Side-chain changes in a minibinder for an archaeal ArsR-type protein

The target is an archaeal protein containing an ArsR-type helix-turn-helix domain, and the chain shown may be only one domain of it.

Target sequence: MFDIMRIISGRRYEILGLLRGELQPSEISLKLGITRQGVERHLNILNSYLLVNKLKRNGRVYYKLSVYGEFLFQTINDLNEKFITKIREDYYSEKNRIYNLLINGEIDRDRYDSMVNELRSSYRKYFGLI

The site is mostly helical, drawing on the target's N-terminus, residues 48 to 51, the stretch from Y68 to D90, and residues near the C-terminus. The binder has 80 residues.

Starting binder: MDKEEIKELIEFLKAIRKYNPPNKPFLTEVIEELEAMLNGGGPPPTPPPSFPLESIIKLAIKALKVFKNLEKKTKKKRKK

In silico complex, binder last:
């Protein structure tokens, strides 16, 4: 049903992000550290799904997001940012609450350290993102 | 939103989750809320928390419409 979501994942998602500006395949290859041939294969796939436009100027080939590619990339990026922002806010809000318990004398240092460790453990799967 | 729209949105979010790993933990929570609504266990709306669940759902609905249009266009192009 949503085959296009498979197409816009992994390296192709990274390429879409770079193509918010106009780039040649060689520039994409340098930025991502993959072969020129691999980049061109990804770009052909994205083009066949109407997500990027191929441009020719002065004998050189450039790529940029299509209207559809721009909308889809921005949509997924906005979802990511909303989720990351919410998780970050919740983590630091709870951490601050625990700190206030220490400052107010409601818990000692050992209890504070334990509660912060428990908080970090419950958020461990998010730490690469917050 | 009716049951068919909820089901379609769940399928869409599961596809995003499967192919966009950075969102996986966050999307699981959203999908579970929608599955609860679908199974008839949803209470009347309480005042929402400050979490932007409703705005996320609205954004996902807009994205779903664009994805469906692109799948139609790519199917037509591949038939050539």
């Amino acid at each position: 049903m949503f085959d296009i979501m498979r197409i816009i994942s992994g390296r192709r998602y990274e390429i879409l992000g770079l193509l918010r500006g106009e780039l040649q395949p060689s520039e994409i290859s340098l930025k991502l550290g993959i072969t020129r041939q691999g980049v061109e294969r990804h770009l052909n796939i994205l083009n066949s799904y109407l997500l990027v436009n191929k441009l020719k100027r002065n004998g050189r080939v450039y790529y940029k997001l299509s209207v559809y590619g721009e909308f889809l990339f921005q949509t997924i990026n906005d979802l990511n940012e909303k989720f990351i922002t919410k998780i970050r806010e919740d983590y630091y809000s709870e951490k601050n609450r625990i700190y206030n318990l220490l400052i107010n004398g409601e818990i000692d240092r050992d209890r504070y350290d334990s509660m912060v460790n428990e908080l970090r453990s419950s958020y461990r799967k998010y730490f690469g993102l917050i | 939103m009716d049951k068919e729209e909820i089901k379609e949105l769940i399928e869409f979010l599961k596809a995003i989750r499967k192919y966009n790993p950075p969102n996986k933990p966050f999307l699981t929570e959203v999908i579970e809320e929608l599955e609860a609504m679908l199974n008839g266990g949803g209470p009347p709306p309480t005042p929402p928390p400050s979490f932007p669940l409703e705005s996320i759902i609205k954004l996902a609905i807009k994205a779903l419409k664009v994805f469906k249009n692109l799948e139609k266009k790519t199917k037509k192009k591949r038939k050539k």

All structures and outcomes here are computed, and none is measured. Each mutant is made from the best design so far, called the current lead, and compared with it. Changed positions are always the binder's. The starting binder is the first lead, and has no reliable pose on the target, so its contacts are unknown.

1. This mutant changes F to L at position 12 in helix 1, plus I to F at 56, V to L at 66 and L to N at 70 in helix 3. Does it bind better or worse than the current lead? Prediction: Worse. Its pose is uncertain too, and no single change can be blamed.

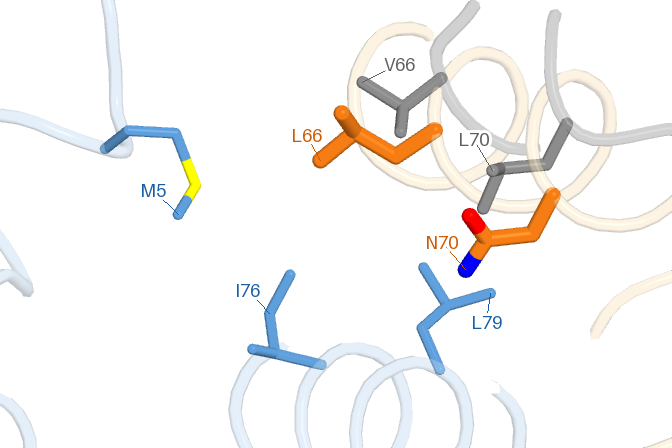
L70N and V66L near target M5, I76 and L79, with the old binder laid onto the new pose; old side chains are gray, new ones orange and target residues blue. Here and below, any dashes link polar atoms that lie close in one sampled model; a bond that most other predictions lack is treated as absent in the text.

2. Does E to R at position 71, in helix 3, improve binding, or is it a liability? Prediction: It is a liability. The charge reverses, but without a dependable pose, contacts cannot explain the loss.

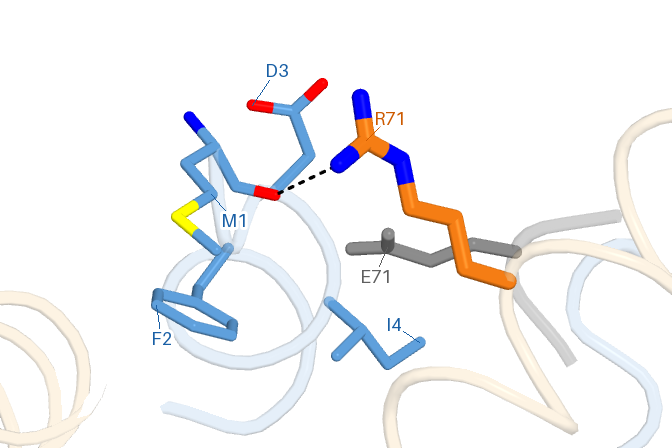
E71R with target M1, F2, D3 and I4.

3. How does K to D at position 18, in helix 1, compare with the current lead in affinity? Prediction: It matches closely. This charge reversal leaves the binder's placement unresolved.

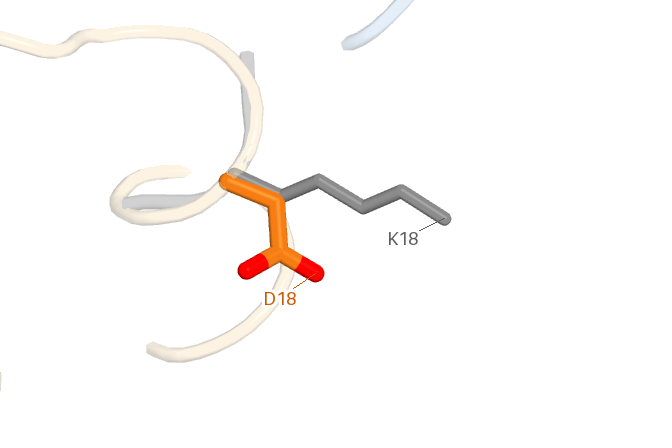
K18D, with no target residue close enough to draw.

4. Take F to I at position 12 and A to N at 15 in helix 1, E to Q at 29 in helix 2, and E to P at 71 in helix 3. Is the set beneficial for binding? Prediction: No, it is detrimental. No clear pose emerges. Proline may disrupt helix 3, but its effect is not isolated.

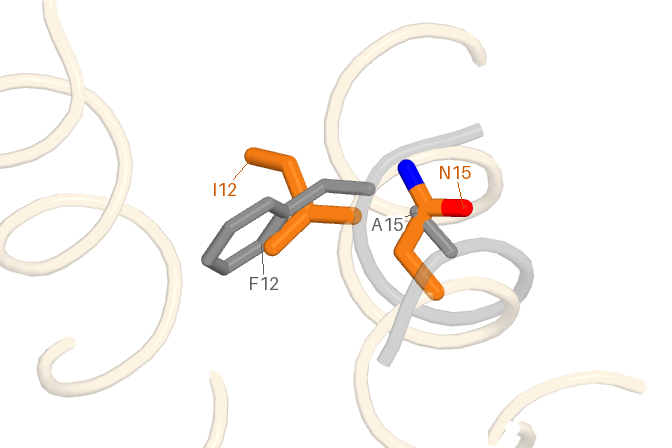
A15N and F12I, with the old binder laid onto the new pose and no target residue close enough to draw.

5. With P to R at position 25, in helix 2, does the binder become less sticky toward the target? Prediction: No, it is about equally sticky, and its placement remains uncertain.

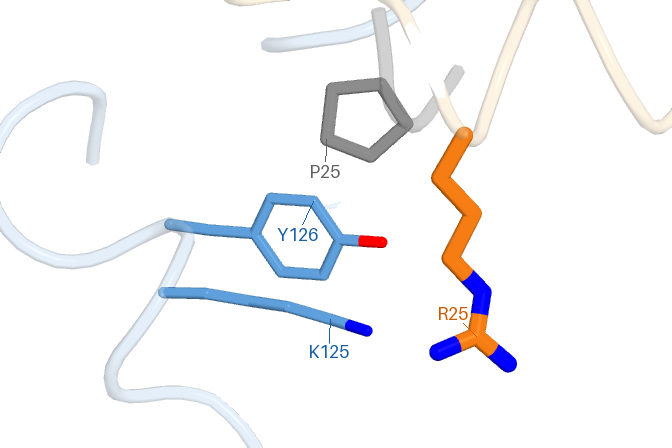
P25R with target K125 and Y126.

6. Does I to R at position 56, in helix 3, bind better or worse? Prediction: Worse; binding drops. Charge may be unwelcome in place of a hydrophobic side chain here, though there is no trustworthy pose to check.

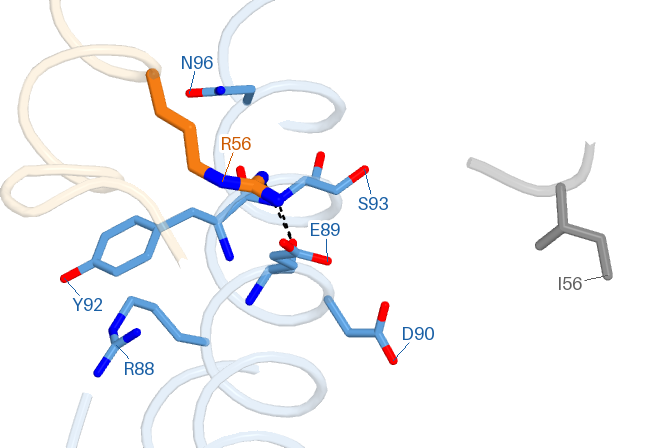
I56R near target R88, E89, D90 and Y92, with the old binder laid onto the new pose.

7. This mutant combines N to Q at loop position 23 with I to F at 56, A to L at 60 and T to I at 74 in helix 3. Is it an improvement or a liability? Prediction: Neither; it is neutral. The pose stays unsettled, and individual effects could be cancelling.

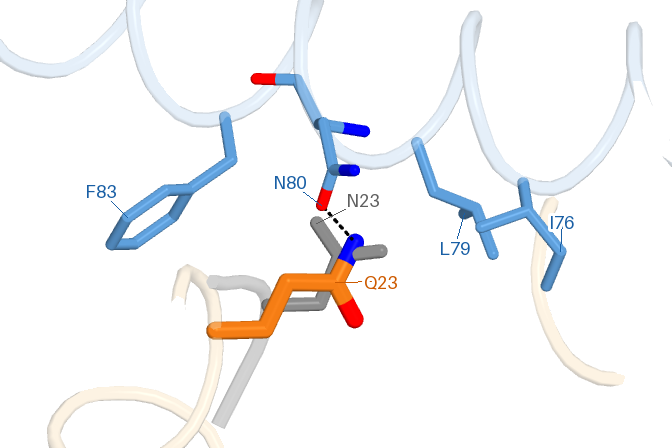
N23Q with target I76, L79, N80 and F83.

8. Consider E to W at position 8 in helix 1, F to L at 26 in helix 2, and S to I at 55 and L to F at 59 in helix 3. How does its affinity compare? Prediction: It falls short of the current lead. The added hydrophobic bulk brings no reliable pose, and the cause is unclear.

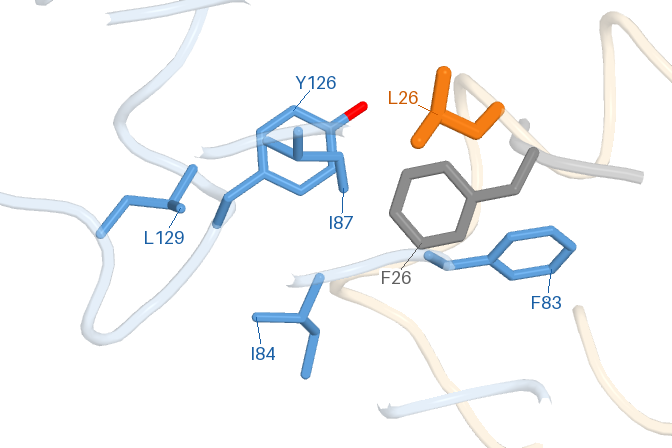
F26L with target F83, I84, I87, Y126 and L129.

9. Is L to M at position 70, in helix 3, beneficial for binding? Prediction: No, it is inconsequential. Both side chains are hydrophobic and similar in size, and the pose is still undetermined. The starting binder remains the lead.

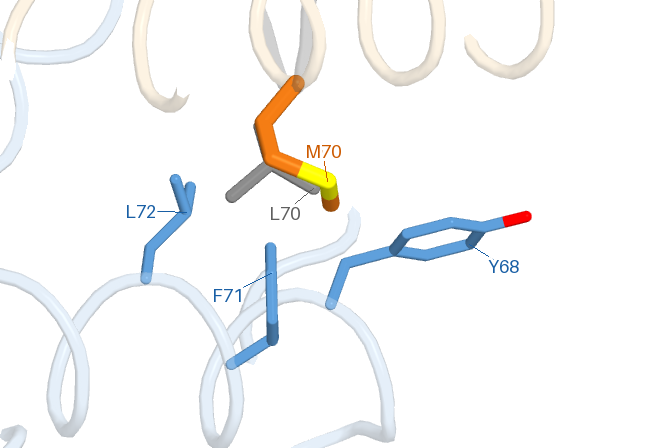
L70M near target Y68, F71 and L72, with the old binder laid onto the new pose.

10. With T to I at position 74, in helix 3, does the binder become less sticky? Prediction: No, it becomes stickier. A credible pose appears, with I74 against target Y68 and L72. Replacing a hydroxyl with a nonpolar group probably suits this greasy patch. The same change brings no net gain in mutant 7, where its companions may mask it. This mutant becomes the current lead.

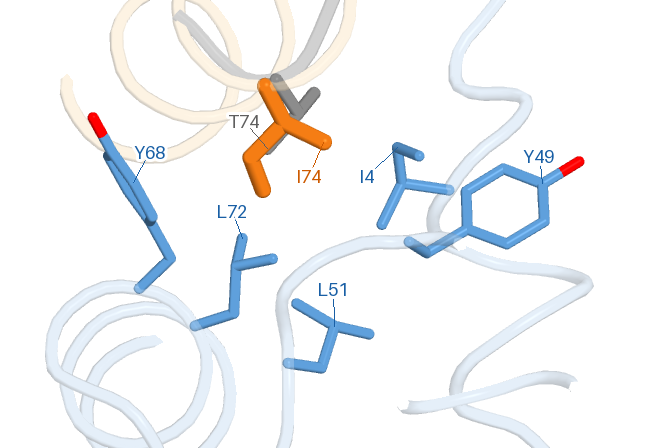
T74I near target I4, Y49, L51, Y68 and L72, with the old binder laid onto the new pose.

11. This mutant changes I to Y at position 16 in helix 1, N to F at loop position 23, and P to D at 25 and F to Y at 26 in helix 2. In the lead, I16 touches target M5 and I76, while N23 hydrogen-bonds to target N80 and rests on F83. P25 grazes target K125 and Y126, and F26 contacts target F83, I87 and Y126. Does it bind better or worse? Prediction: Better; binding improves. Y16 lies against target M5, L79 and F83 and hydrogen-bonds to N80, including its backbone. F23 covers target N80, F83, I84 and I87. D25 forms a salt bridge with target K125, which binder E29 releases. Y26 meets target F83, K86, I87 and D90, hydrogen-bonding to the last. Aromatic rings with polar tips plausibly suit this hydrophobic patch and its polar rim, though no change earns the credit alone. All four carry forward.

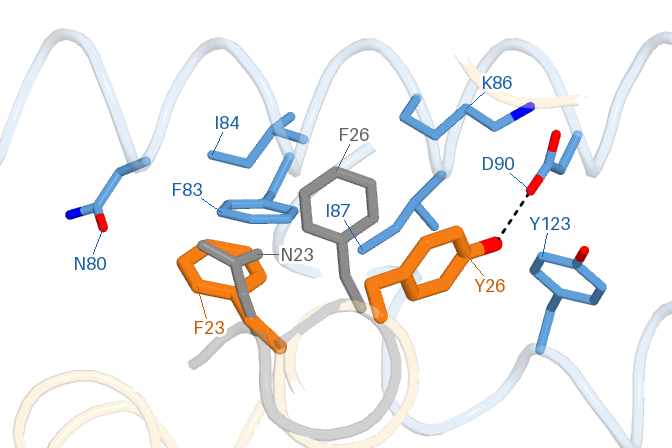
F26Y and N23F near target N80, F83, I84, K86, I87 and D90, with the old binder laid onto the new pose.

12. Does P to Q at loop position 22, where proline touches target L129, help or hurt? Prediction: It improves binding. Q22 keeps that contact. Binder I74 gains contact with target I4, while binder R78 loses a hydrogen bond to the backbone of target S48. A freer loop may let the binder settle better, but the local contacts do not explain the gain. This is the new lead.

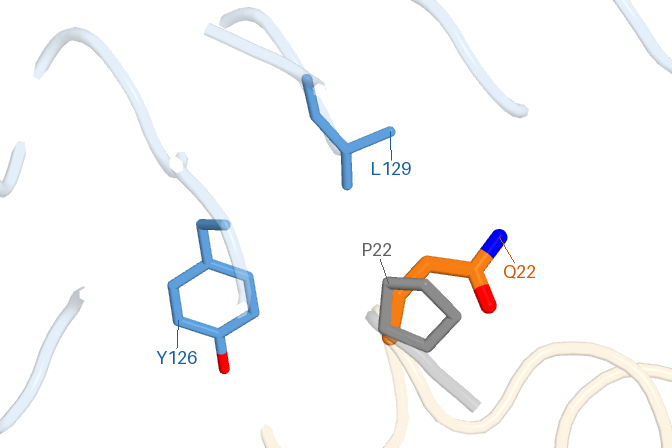
P22Q with target Y126 and L129.

13. How does L to R at position 70 compare in affinity, given that this helix 3 leucine nestles against target I4, L51 and Y68? Prediction: It falls far short of the current lead. R70 touches target L50 and Y68, and binder F67 loses target M5, I8 and I76. A charge in this nonpolar cluster probably displaces the helix, which fits the earlier tolerance of methionine.

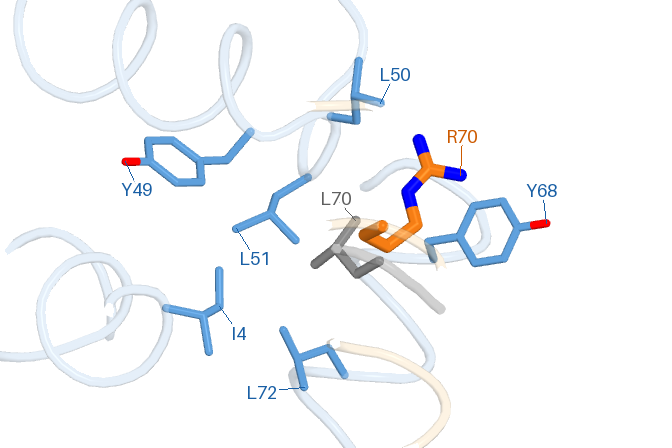
L70R with target I4, Y49, L50, L51, Y68 and L72.

14. Is K to E at position 62, where the helix 3 lysine leans on target T75, beneficial? Prediction: No, it is strongly detrimental. E62 holds no lasting target contact, and binder L70 loses target I4. Glutamate may be too short to pack as lysine does, or be repelled by nearby target D78.

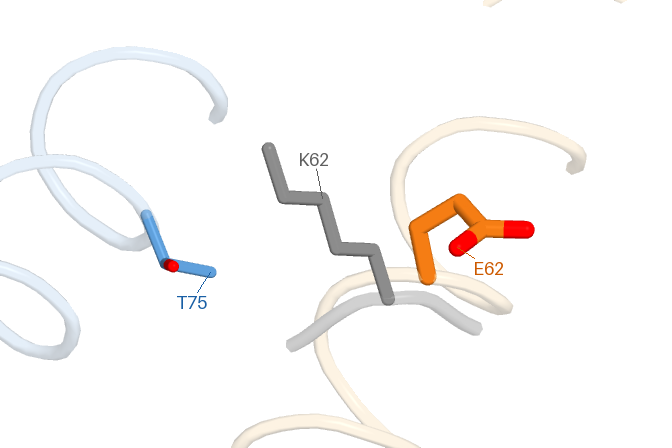
K62E with target T75.

15. With E to D at position 11, where the helix 1 glutamate only brushes target F2, is the binder less sticky? Prediction: No, it is about equally sticky. D11 keeps the charge and the glancing contact, so length likely matters little here.

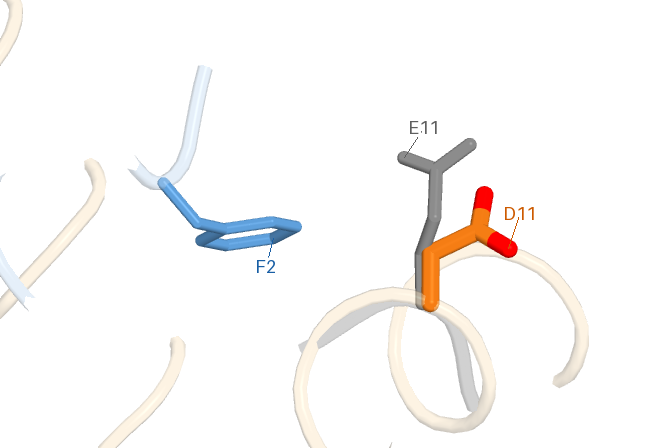
E11D with target F2.

16. Does I to M at position 56, where the helix 3 isoleucine sits against target F83, bind better or worse? Prediction: Worse. M56 reaches target K82 as well as F83, but binder E71 loses target I4. Since arginine also fares worse here, a compact branched side chain may fit better than a long flexible one.

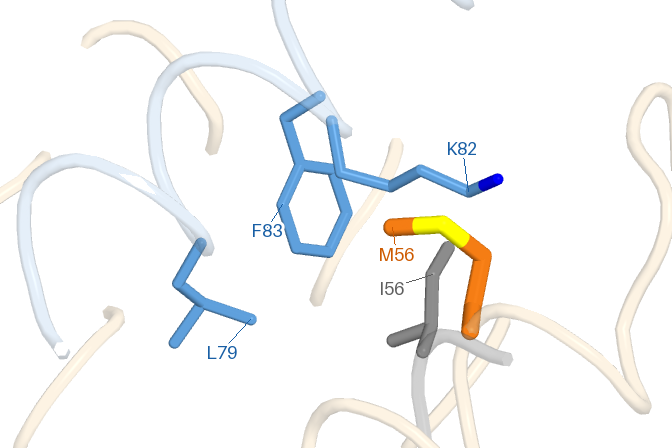
I56M with target L79, K82 and F83.

17. Is P to D at loop position 52, where proline contacts target K86, an improvement or a liability? Prediction: Neither; it is neutral. D52 trades that contact for a salt bridge with target K82, perhaps an even exchange. The current lead stays.

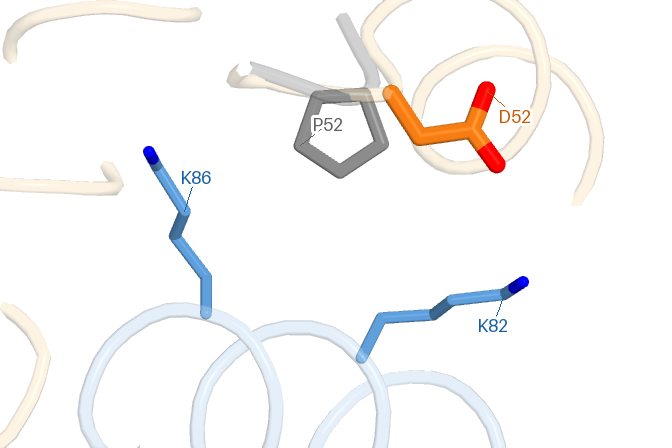
P52D with target K82 and K86.

The best design is mutant 12, carrying Y16, Q22, F23, D25, Y26 and I74. It has a confidently modelled interface and is predicted to bind far better than the starting binder.

Final binder: MDKEEIKELIEFLKAYRKYNPQFKDYLTEVIEELEAMLNGGGPPPTPPPSFPLESIIKLAIKALKVFKNLEKKIKKKRKK

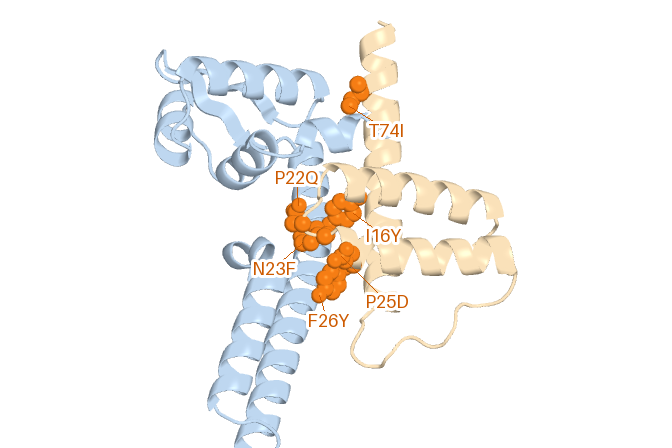
The whole final complex, with the target pale blue, the binder pale orange and side chains that differ from the start as orange spheres.

The predictions favor covering two hydrophobic patches. On one, binder helix 3 places nonpolar V66, F67, L70 and I74 against target residues including I4, M5, Y49, L50, L51, Y68 and L72, while binder F12 and Y19 help cover the target's N-terminal helix. On the other, target F83 is surrounded by binder aromatics Y16, F23 and Y26 and aliphatics L27, V30 and I56, with the tyrosines hydrogen-bonding to target N80 and D90. The predictions also favor lysine at binder position 62 and glutamine over proline at 22.

Binder positions 11 and 52 tolerate aspartate, though a new salt bridge alone need not improve predicted binding. The changes to avoid are above all arginine at 70 and glutamate at 62, followed by methionine or arginine at 56 and, on less certain structural grounds, arginine at 71.